# Side-chain changes in a minibinder against an adenine-specific DNA methyltransferase

The target is a site-specific DNA-methyltransferase (adenine-specific).

Target sequence: MPLVYPCHFKDGFVRWPAESGKKPNAIVSSDQTRGLLVPGGHYVLTKRFTAKEERRRVVAAIYDPHRVEAPLVGFENHLNYFHARGAGLPPTLARGLAVFLNSSMFDRYFRLFSGHTQVNATDLRKMRYPSREQLIRVGGHVTQRIPHQEKIDAILKEECAEHG

Starting binder sequence: MKVKLNEDGAKKYLNRPIPIYFEDGSSVSVNSNGLDLDVDNIIYSEEDGKTTIEFIVSDDYTKEEVEEILKENGFDEDEYEIIEDEQ

Predicted complex (target, then binder):
Amino acid sequence: MPLVYPCHFKDGFVRWPAESGKKPNAIVSSDQTRGLLVPGGHYVLTKRFTAKEERRRVVAAIYDPHRVEAPLVGFENHLNYFHARGAGLPPTLARGLAVFLNSSMFDRYFRLFSGHTQVNATDLRKMRYPSREQLIRVGGHVTQRIPHQEKIDAILKEECAEHG
Amino acid sequence: MKVKLNEDGAKKYLNRPIPIYFEDGSSVSVNSNGLDLDVDNIIYSEEDGKTTIEFIVSDDYTKEEVEEILKENGFDEDEYEIIEDEQ
């Protein structure tokens, strides 16, 4: 089964396996590892730690089960993952959420509320999010990759201006 | 040094969903599979269908620092064991 690490983030999507790396790309599905695995589906991942060189504190990517086909997937302990009751998200919602999390606005607000150098699940909870419908409209702009920063920010301005 | 989570600790570690509320009141969840520890390795074990987890923790920590991190993350003393090397 795939084991996803932060090094698998590429252009806003998970790319697995990595072309090179020191870390394992796979986890053996067994009774010993079953508790780490979630069903195949769409997930949004964020890095728990970001390098100083990264433009944004929060770096998000989409796990797309059509790009990495497996019945079960594991997410390594340096990731947060967004899910619906232990399973995947609706695809367009996942895309919209990933765009929102990668936005300049989200980064600025996150840095105002977080005094930590880490991005934890409890920190993500403190943020304000658009409506589900707005996120789905944002996700409708994504096809092959998460766009670069200025397009991300333009999409959010268009779809979420009423939010605030 | 190692941190060993027993069955209850391992369940708590693996089942830490945090709700994320959208403006309309609907939600998804977010999980973190980390303990805010810098670790060199993670070892998963299963006995009788029950999962346990061991972390090989970086040498930069003291036992007291690791205990504080575990308590701040909501683990009870009976959910983990800290196993020191002979140092």
């Amino acid at each position: 089964m795939p084991l996803v690490y932060p090094c698998h983030f590429k252009d806003g999507f998970v790319r697995w396996p990595a072309e090179s790396g020191k870390k394992p790309n796979a986890i053996v599905s067994s009774d010993q590892t079953r508790g780490l695995l979630v069903p195949g589906g769409h997930y949004v991942l964020t890095k728990r730690f970001t390098a100083k060189e990264e433009r944004r504190r929060v770096v998000a990517a989409i796990y797309d089960p059509h790009r990495v086909e497996a019945p079960l997937v594991g997410f390594e302990n340096h990731l947060n993952y967004f899910h619906a009751r232990g399973a995947g998200l609706p695809p367009t919602l996942a895309r919209g959420l990933a765009v929102f999390l990668n936005s300049s606005m989200f980064d600025r607000y996150f840095r105002l509320f977080s005094g930590h150098t880490q991005v934890n699940a409890t920190d993500l909870r403190k943020m304000r999010y658009p409506s589900r419908e707005q996120l789905i409209r944002v996700g409708g702009h994504v096809t092959q990759r998460i766009p670069h920063q200025e397009k991300i920010d333009a999409i959010l301005k268009e779809e979420c201006a009423e939010h605030g | 040094m190692k941190v060993k989570l027993n069955e209850d600790g391992a369940k708590k570690y693996l089942n830490r969903p945090i709700p994320i509320y959208f403006e309309d009141g609907s939600s998804v969840s977010v999980n973190s599979n980390g303990l805010d520890l810098d670790v060199d390795n993670i070892i998963y074990s299963e006995e009788d269908g029950k999962t346990t987890i061991e972390f090989i923790v970086s040498d930069d920590y003291t036992k007291e620092e690791v205990e504080e991190i575990l308590k701040e993350n909501g683990f009870d003393e009976d959910e983990y064991e800290i196993i020191e090397d002979e140092q």

All structures were modeled, and every statement about binding is a prediction drawn from those models rather than a measurement.

## Step 1: E23K+I42L

Binder Glu23, in a loop, formed backbone hydrogen bonds with target Tyr129 and Pro130 and lay against Pro130 and Ser131. Binder Ile42, in strand 4, touched target Asn77.

The pair was predicted to be neutral, and the starting design remained the parent sequence. Lys23 kept the same contacts, while Leu42 only grazed Asn77. The charge reversal probably mattered little because position 23 bonded through its main chain.

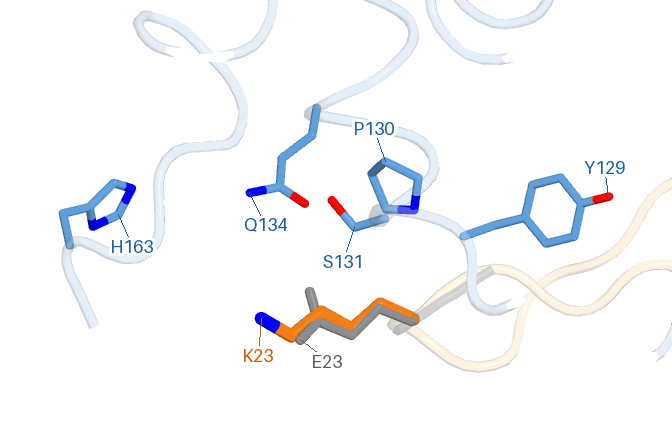
E23K near target Tyr129, Pro130 and Ser131, with the old side chain gray, the new one orange and target residues blue. Throughout, dashed lines are the polar contacts of just the one model drawn; the description keeps to bonds found in a majority of the models.

## Step 2: I18V+D24I

Binder Ile18, in a loop, rested on target Ala121, Thr122 and Arg125. Binder Asp24, also in a loop, touched target Ser131 and hydrogen-bonded to the Arg132 backbone.

Predicted affinity decreased, and both changes were dropped. The variant could not be placed reliably on the target. A branched hydrophobic residue may suit the loop at 24 poorly, but the two effects could not be separated.

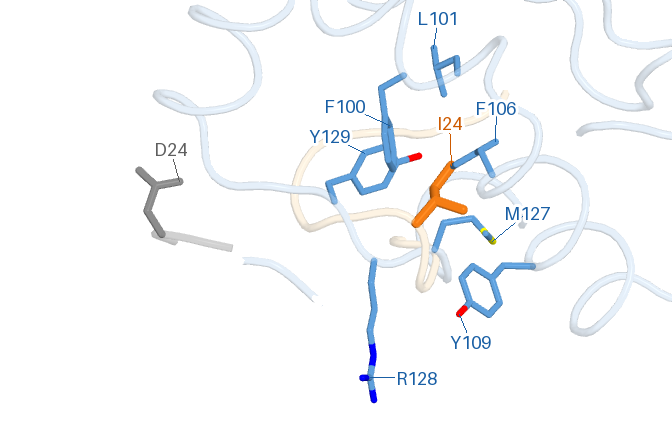
D24I, superimposed on the parent's pose, with target Tyr109, Met127, Arg128 and Tyr129.

## Step 3: V30I

Binder Val30, in strand 3, contacted target Phe82 and Ala121.

Isoleucine was predicted to be tolerated, without enough benefit to be kept. It also reached target Asn80 and Leu124, while binder Glu46 lost touch with target Gln32. The site apparently had room for an extra carbon but offered little reward for filling it.

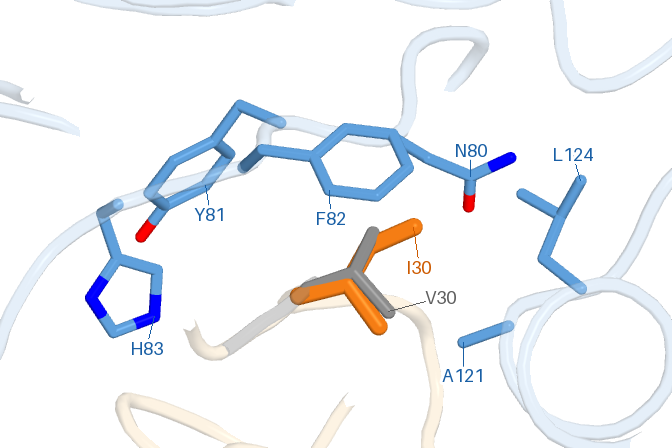
V30I among target Asn80, Phe82, Ala121 and Leu124.

## Step 4: P17E+N31T

Binder Pro17, in a loop, brushed target His83. Binder Asn31, in strand 3, paired with the backbone of target Tyr81, touched Tyr81 and His83, and hydrogen-bonded to His83.

The combination was predicted to be beneficial and became the parent sequence. Glu17 settled against His83, and Thr31 preserved the bonds to Tyr81 and His83. Binder Asn33, Asp36 and Asp38 gained contacts with target Leu36, Arg48 and His78, respectively, although binder Ser32 lost its bond to target Asn80. Threonine favors strands and may have steadied the pairing, but either change could have been responsible.

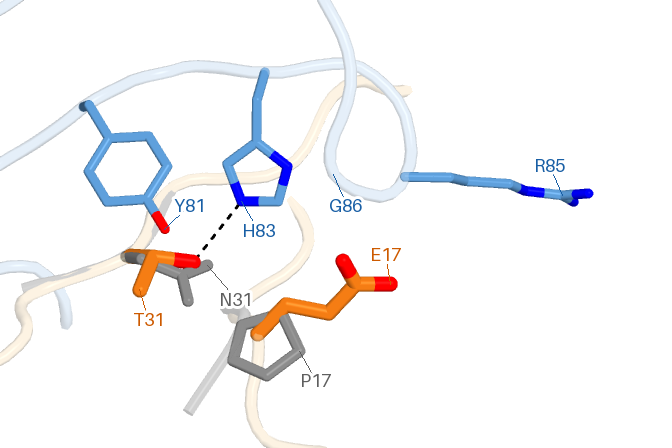
P17E+N31T beside target Tyr81, His83 and Arg85.

## Step 5: I18N+Y44V

Binder Ile18 still lay on target Ala121, Thr122 and Arg125, and binder Tyr44, in strand 4, now touched target Gln32.

Predicted affinity increased, so both changes were carried forward. Asn18 contacted only Arg125, whereas Val44 reached both Gln32 and target Leu36. Binder Tyr13 also met Leu36, and the backbone of binder Val30 bonded to Arg125. The bond from binder Asp24 to target Arg132 disappeared. The smaller side chains may have let the binder seat differently, though neither was tested alone.

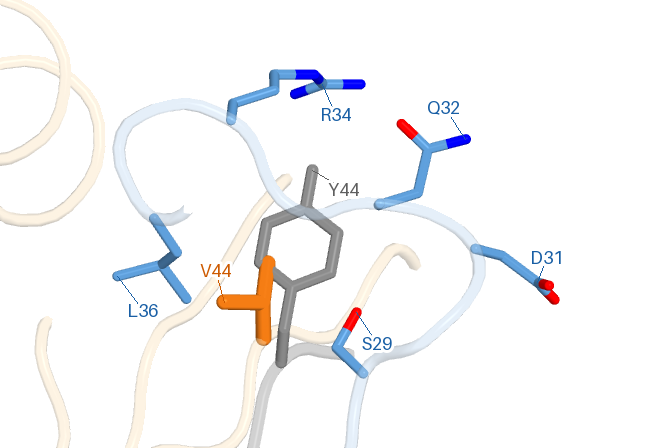
Y44V near target Asp31, Gln32 and Leu36.

## Step 6: S29A+D36S

Binder Ser29, in strand 3, lay against target His83 and paired with its backbone. Binder Asp36, in a loop, touched target Asn120 and Ala121 and hydrogen-bonded to the Ala121 and Thr122 backbones and the Thr122 side chain. Its own backbone bonded to target Arg48.

These changes were predicted to be deleterious and were discarded. Ala29 retained its contacts, but Ser36 lost those with Ala121 and Thr122. Those target residues begin a helix, where exposed backbone NH groups favor a carboxylate partner. Losing this cap was the likelier cause.

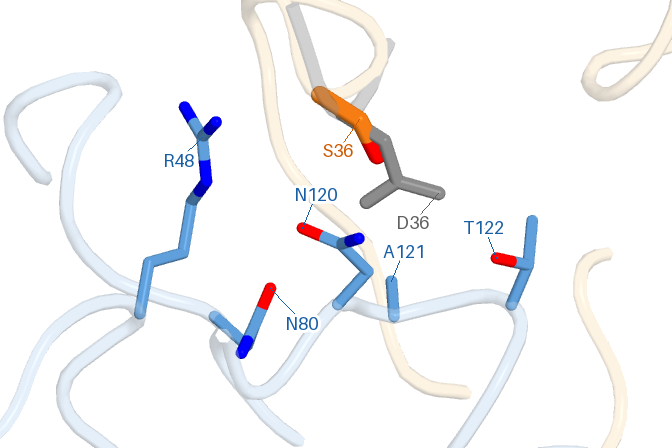
D36S facing target Arg48, Asn120, Ala121 and Thr122.

## Step 7: Y21L+D36L

Binder Tyr21, in strand 2, made marginal contact with target Tyr129, while binder Asp36 capped the target helix at Ala121 and Thr122.

Predicted affinity fell sharply, and the parent sequence stood. No dependable model of the complex emerged. Leucine's side chain cannot accept hydrogen bonds, so it probably left the helix end unsatisfied, although Y21L may also have contributed.

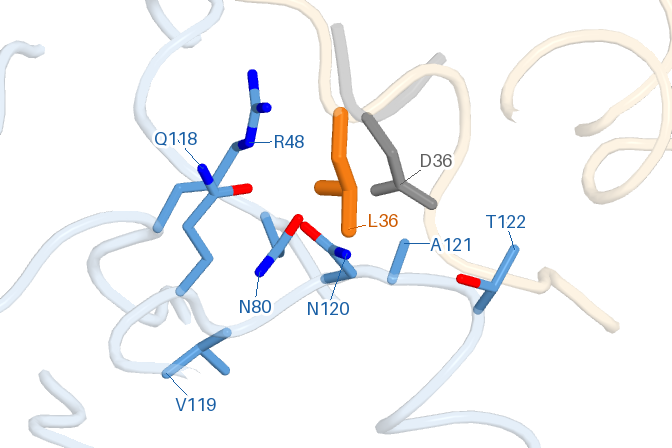
D36L, overlaid on the parent's pose, near target Arg48, Asn120, Ala121 and Thr122.

## Step 8: N18Q

Binder Asn18 touched target Arg125. Glutamine offered the same amide on a chain one methylene longer.

This change was predicted to be highly damaging and was rejected. Gln18 reached target Ala121 and Thr122 as well, but the binder shifted. Binder Val30 lost its contact and backbone bond with Arg125, and binder Tyr13 left target Leu36. The longer side chain seemed to undo the seating gained in step 5, a cost that its added contacts did not repay.

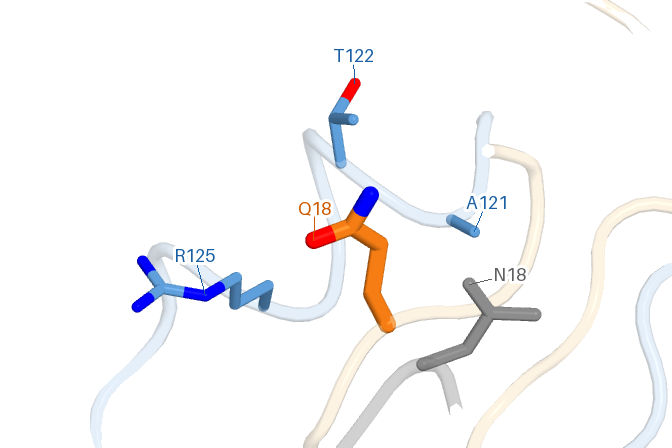
N18Q against target Ala121, Thr122 and Arg125.

## Step 9: I20V+S29P

Binder Ile20, in strand 2, nestled against target Phe82, Arg125 and Tyr129. Binder Ser29 paired with target His83.

A decrease in predicted affinity left the parent sequence in place. Both new residues kept their partners, but binder Val30 lost its bond to Arg125. Valine may have filled the hydrophobic site less well, or proline, which lacks a backbone NH, may have strained the strand.

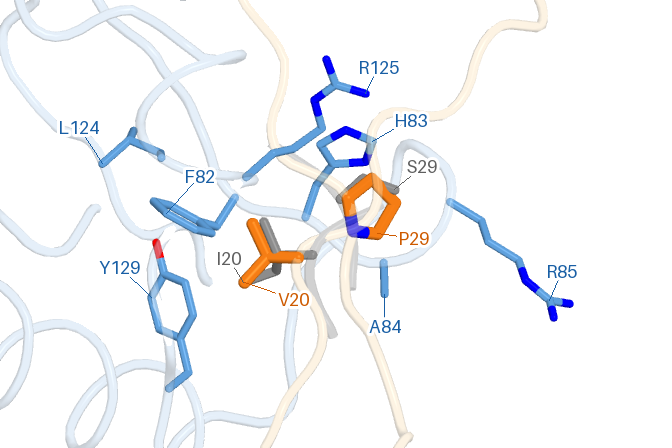
I20V+S29P with target Phe82, His83, Arg125 and Tyr129.

## Step 10: E23I+L37E

Binder Glu23 bonded to the backbone of target Tyr129 and Pro130. Binder Leu37, in a loop, used its backbone to bond to target Arg48.

The pair was predicted to be strongly deleterious and was not retained. The binder's position became uncertain, so contacts could not explain the loss. Isoleucine's branching may have disturbed one loop, or glutamate's charge the other.

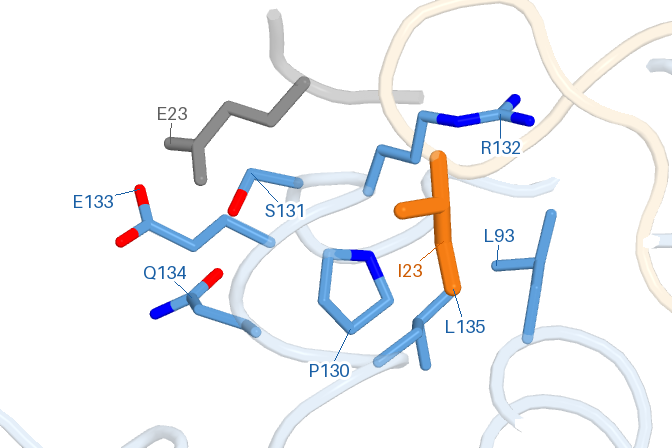
E23I, placed on the parent's pose, near target Pro130, Ser131 and Arg132.

## Step 11: V30G+V44L

Binder Val30 touched target Phe82, Leu124 and Arg125, with a backbone bond to Arg125. Binder Val44 contacted target Gln32 and Leu36.

The changes were predicted to be neutral, and the parent sequence was kept. Gly30 gave up the packing but preserved the bond, and Leu44 had the same partners as valine. Together with V30I, this suggested that side-chain size at 30 mattered little, unless Leu44 masked a loss.

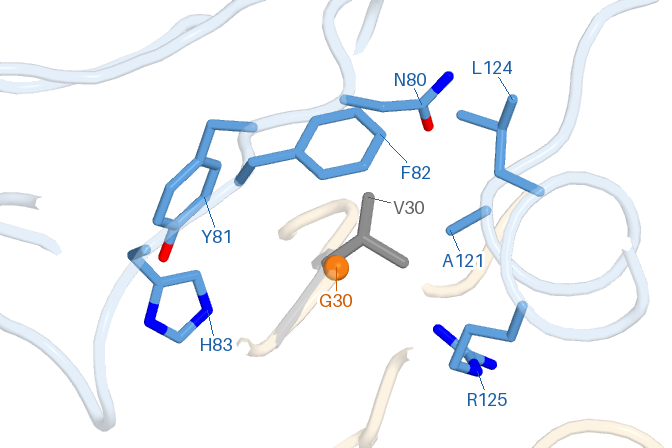
V30G beside target Phe82, Leu124 and Arg125.

## Step 12: D36R+E72R

Binder Asp36 held the start of the target helix at Ala121 and Thr122. Binder Glu72, in helix 2, only skimmed Thr122.

Predicted affinity decreased steeply, and neither change was adopted. The models gave no trustworthy arrangement of the complex. Arginine at 36 would bring positive charge to the helix's positive end and close to target Arg48, a plausible cause, though E72R was not tested separately.

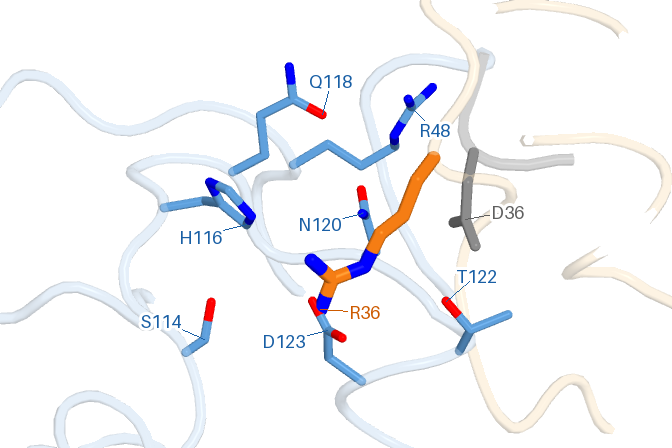
D36R, superimposed on the parent's pose, with target Arg48, Asn120, Thr122 and Asp123.

## Step 13: P19M

Binder Pro19, in strand 2, was in faint contact with target Arg125.

Methionine was predicted to be damaging and was set aside. It engaged Arg125 no better, and binder Tyr13, Val30 and Asn33 lost interactions with target Leu36, Arg125 and Tyr81, respectively. The effect appeared indirect: proline's rigidity may have helped position the surrounding chain.

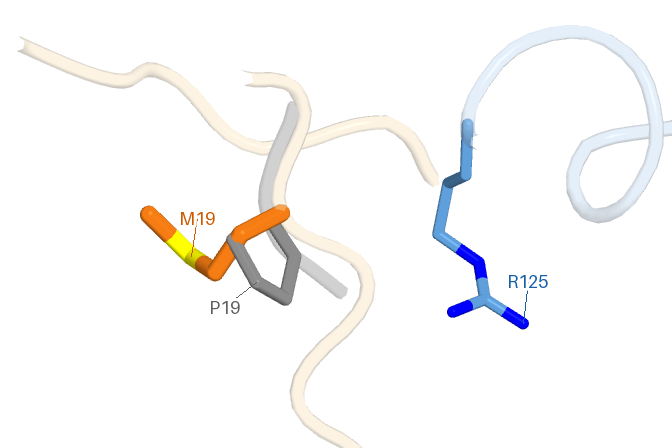
P19M next to target Arg125.

## Step 14: G34S

Binder Gly34, in a loop, lay just within reach of target Asn77.

Serine was predicted to be advantageous, and this variant became the parent sequence. Ser34 hydrogen-bonded to target Arg48, and binder Ile43 met target Gln32, while binder Asn33 lost its bond to the backbone of target Phe75. The gain could be assigned to this single change, probably through the new bond and perhaps a less flexible loop.

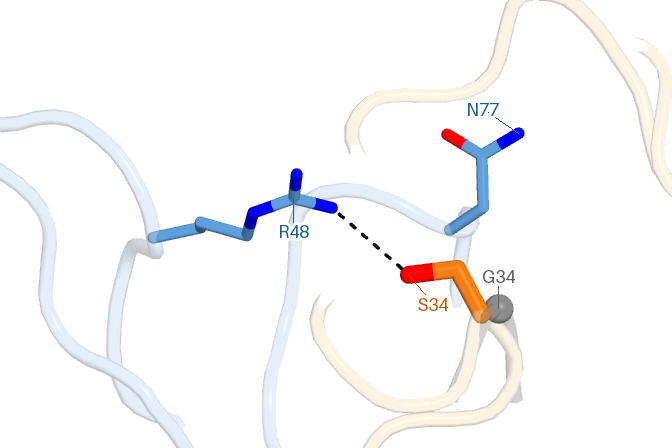
G34S with target Arg48 and Asn77.

## Step 15: D24V+D40N

Binder Asp24 touched target Ser131, and binder Asp40, in strand 4, grazed target Asn77.

A large drop in predicted affinity ruled the pair out. Neither new residue held a consistent target contact. Binder Glu23 lost its backbone bonds to target Tyr129 and Pro130, and binder Phe22 left target Leu93. Because these losses adjoined position 24, valine probably distorted that loop, in keeping with step 2, although D40N could not be excluded.

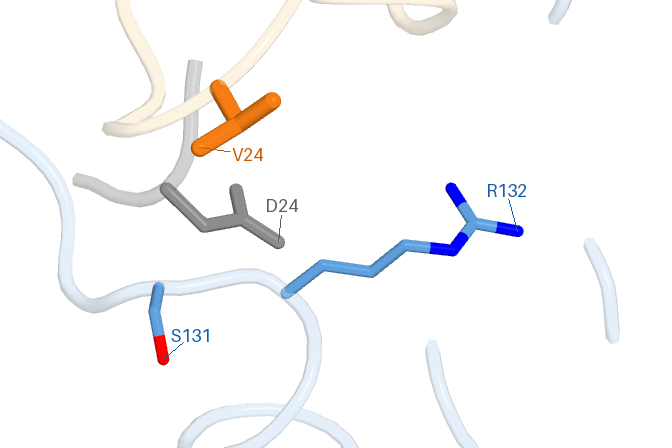
D24V near target Ser131 and Arg132.

## Step 16: E23S

Binder Glu23 still paired with the backbone of target Tyr129 and Pro130 and touched Pro130 and Ser131.

The change was predicted to be tolerated but did not displace the parent sequence. Ser23 kept the pairing and bonded to the Ser131 backbone, while binder Ser27 lost its bond to target Arg85. As with lysine, the main chain appeared to do the essential work.

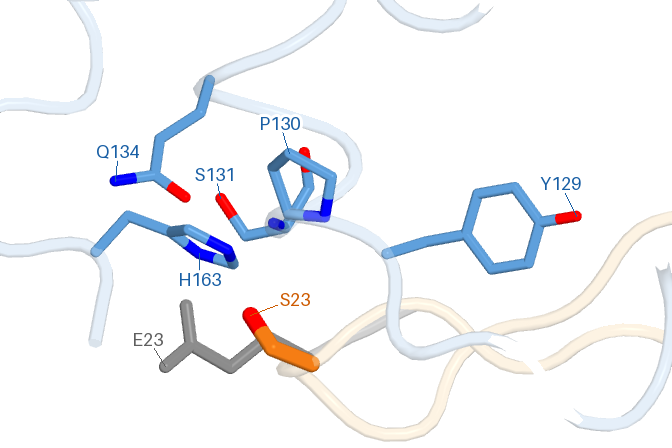
E23S beside target Tyr129, Pro130 and Ser131.

## The design with P17E+I18N+N31T+G34S+Y44V

The best design came from step 14. Its modeled interface was confident, and its predicted affinity was far higher than that of the starting design.

Final binder sequence: MKVKLNEDGAKKYLNRENPIYFEDGSSVSVTSNSLDLDVDNIIVSEEDGKTTIEFIVSDDYTKEEVEEILKENGFDEDEYEIIEDEQ

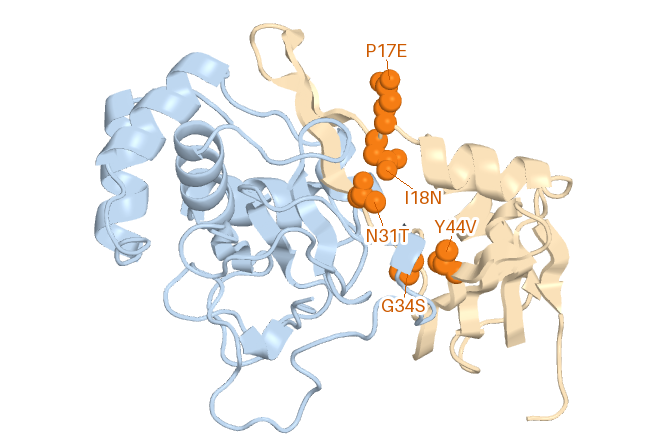
The final complex, with the target pale blue, the binder pale orange and the changed side chains as orange spheres.

## What the predictions favor for this target

The predictions favor a binder that pairs its backbone with the target's: binder positions 29 and 31 with target His83 and Tyr81, position 23 with Tyr129 and Pro130, and position 44 with Gln32. Hydrophobic side chains support this frame. Binder Ile20 meets target Phe82 and Tyr129, and binder Phe22, which was never varied, lies among target Leu93, Tyr129 and Leu135.

Short polar residues are favored in the binder's loops. Aspartate at 36 caps the target helix at Ala121 and Thr122, and every variant replacing it had lower predicted affinity, though each carried a second change. Serine at 34 engages target Arg48, and asparagine suits position 18 far better than glutamine. Threonine at 31, glutamate at 17 and valine at 44 are supported only as members of pairs.

There appears to be latitude for lysine or serine at binder position 23, for different sizes at 30 and for leucine at 44. The predictions argue against lengthening Asn18 or exchanging Pro19 for methionine and, with less certainty, against branched hydrophobic residues at 24 or the loss of the carboxylate at 36.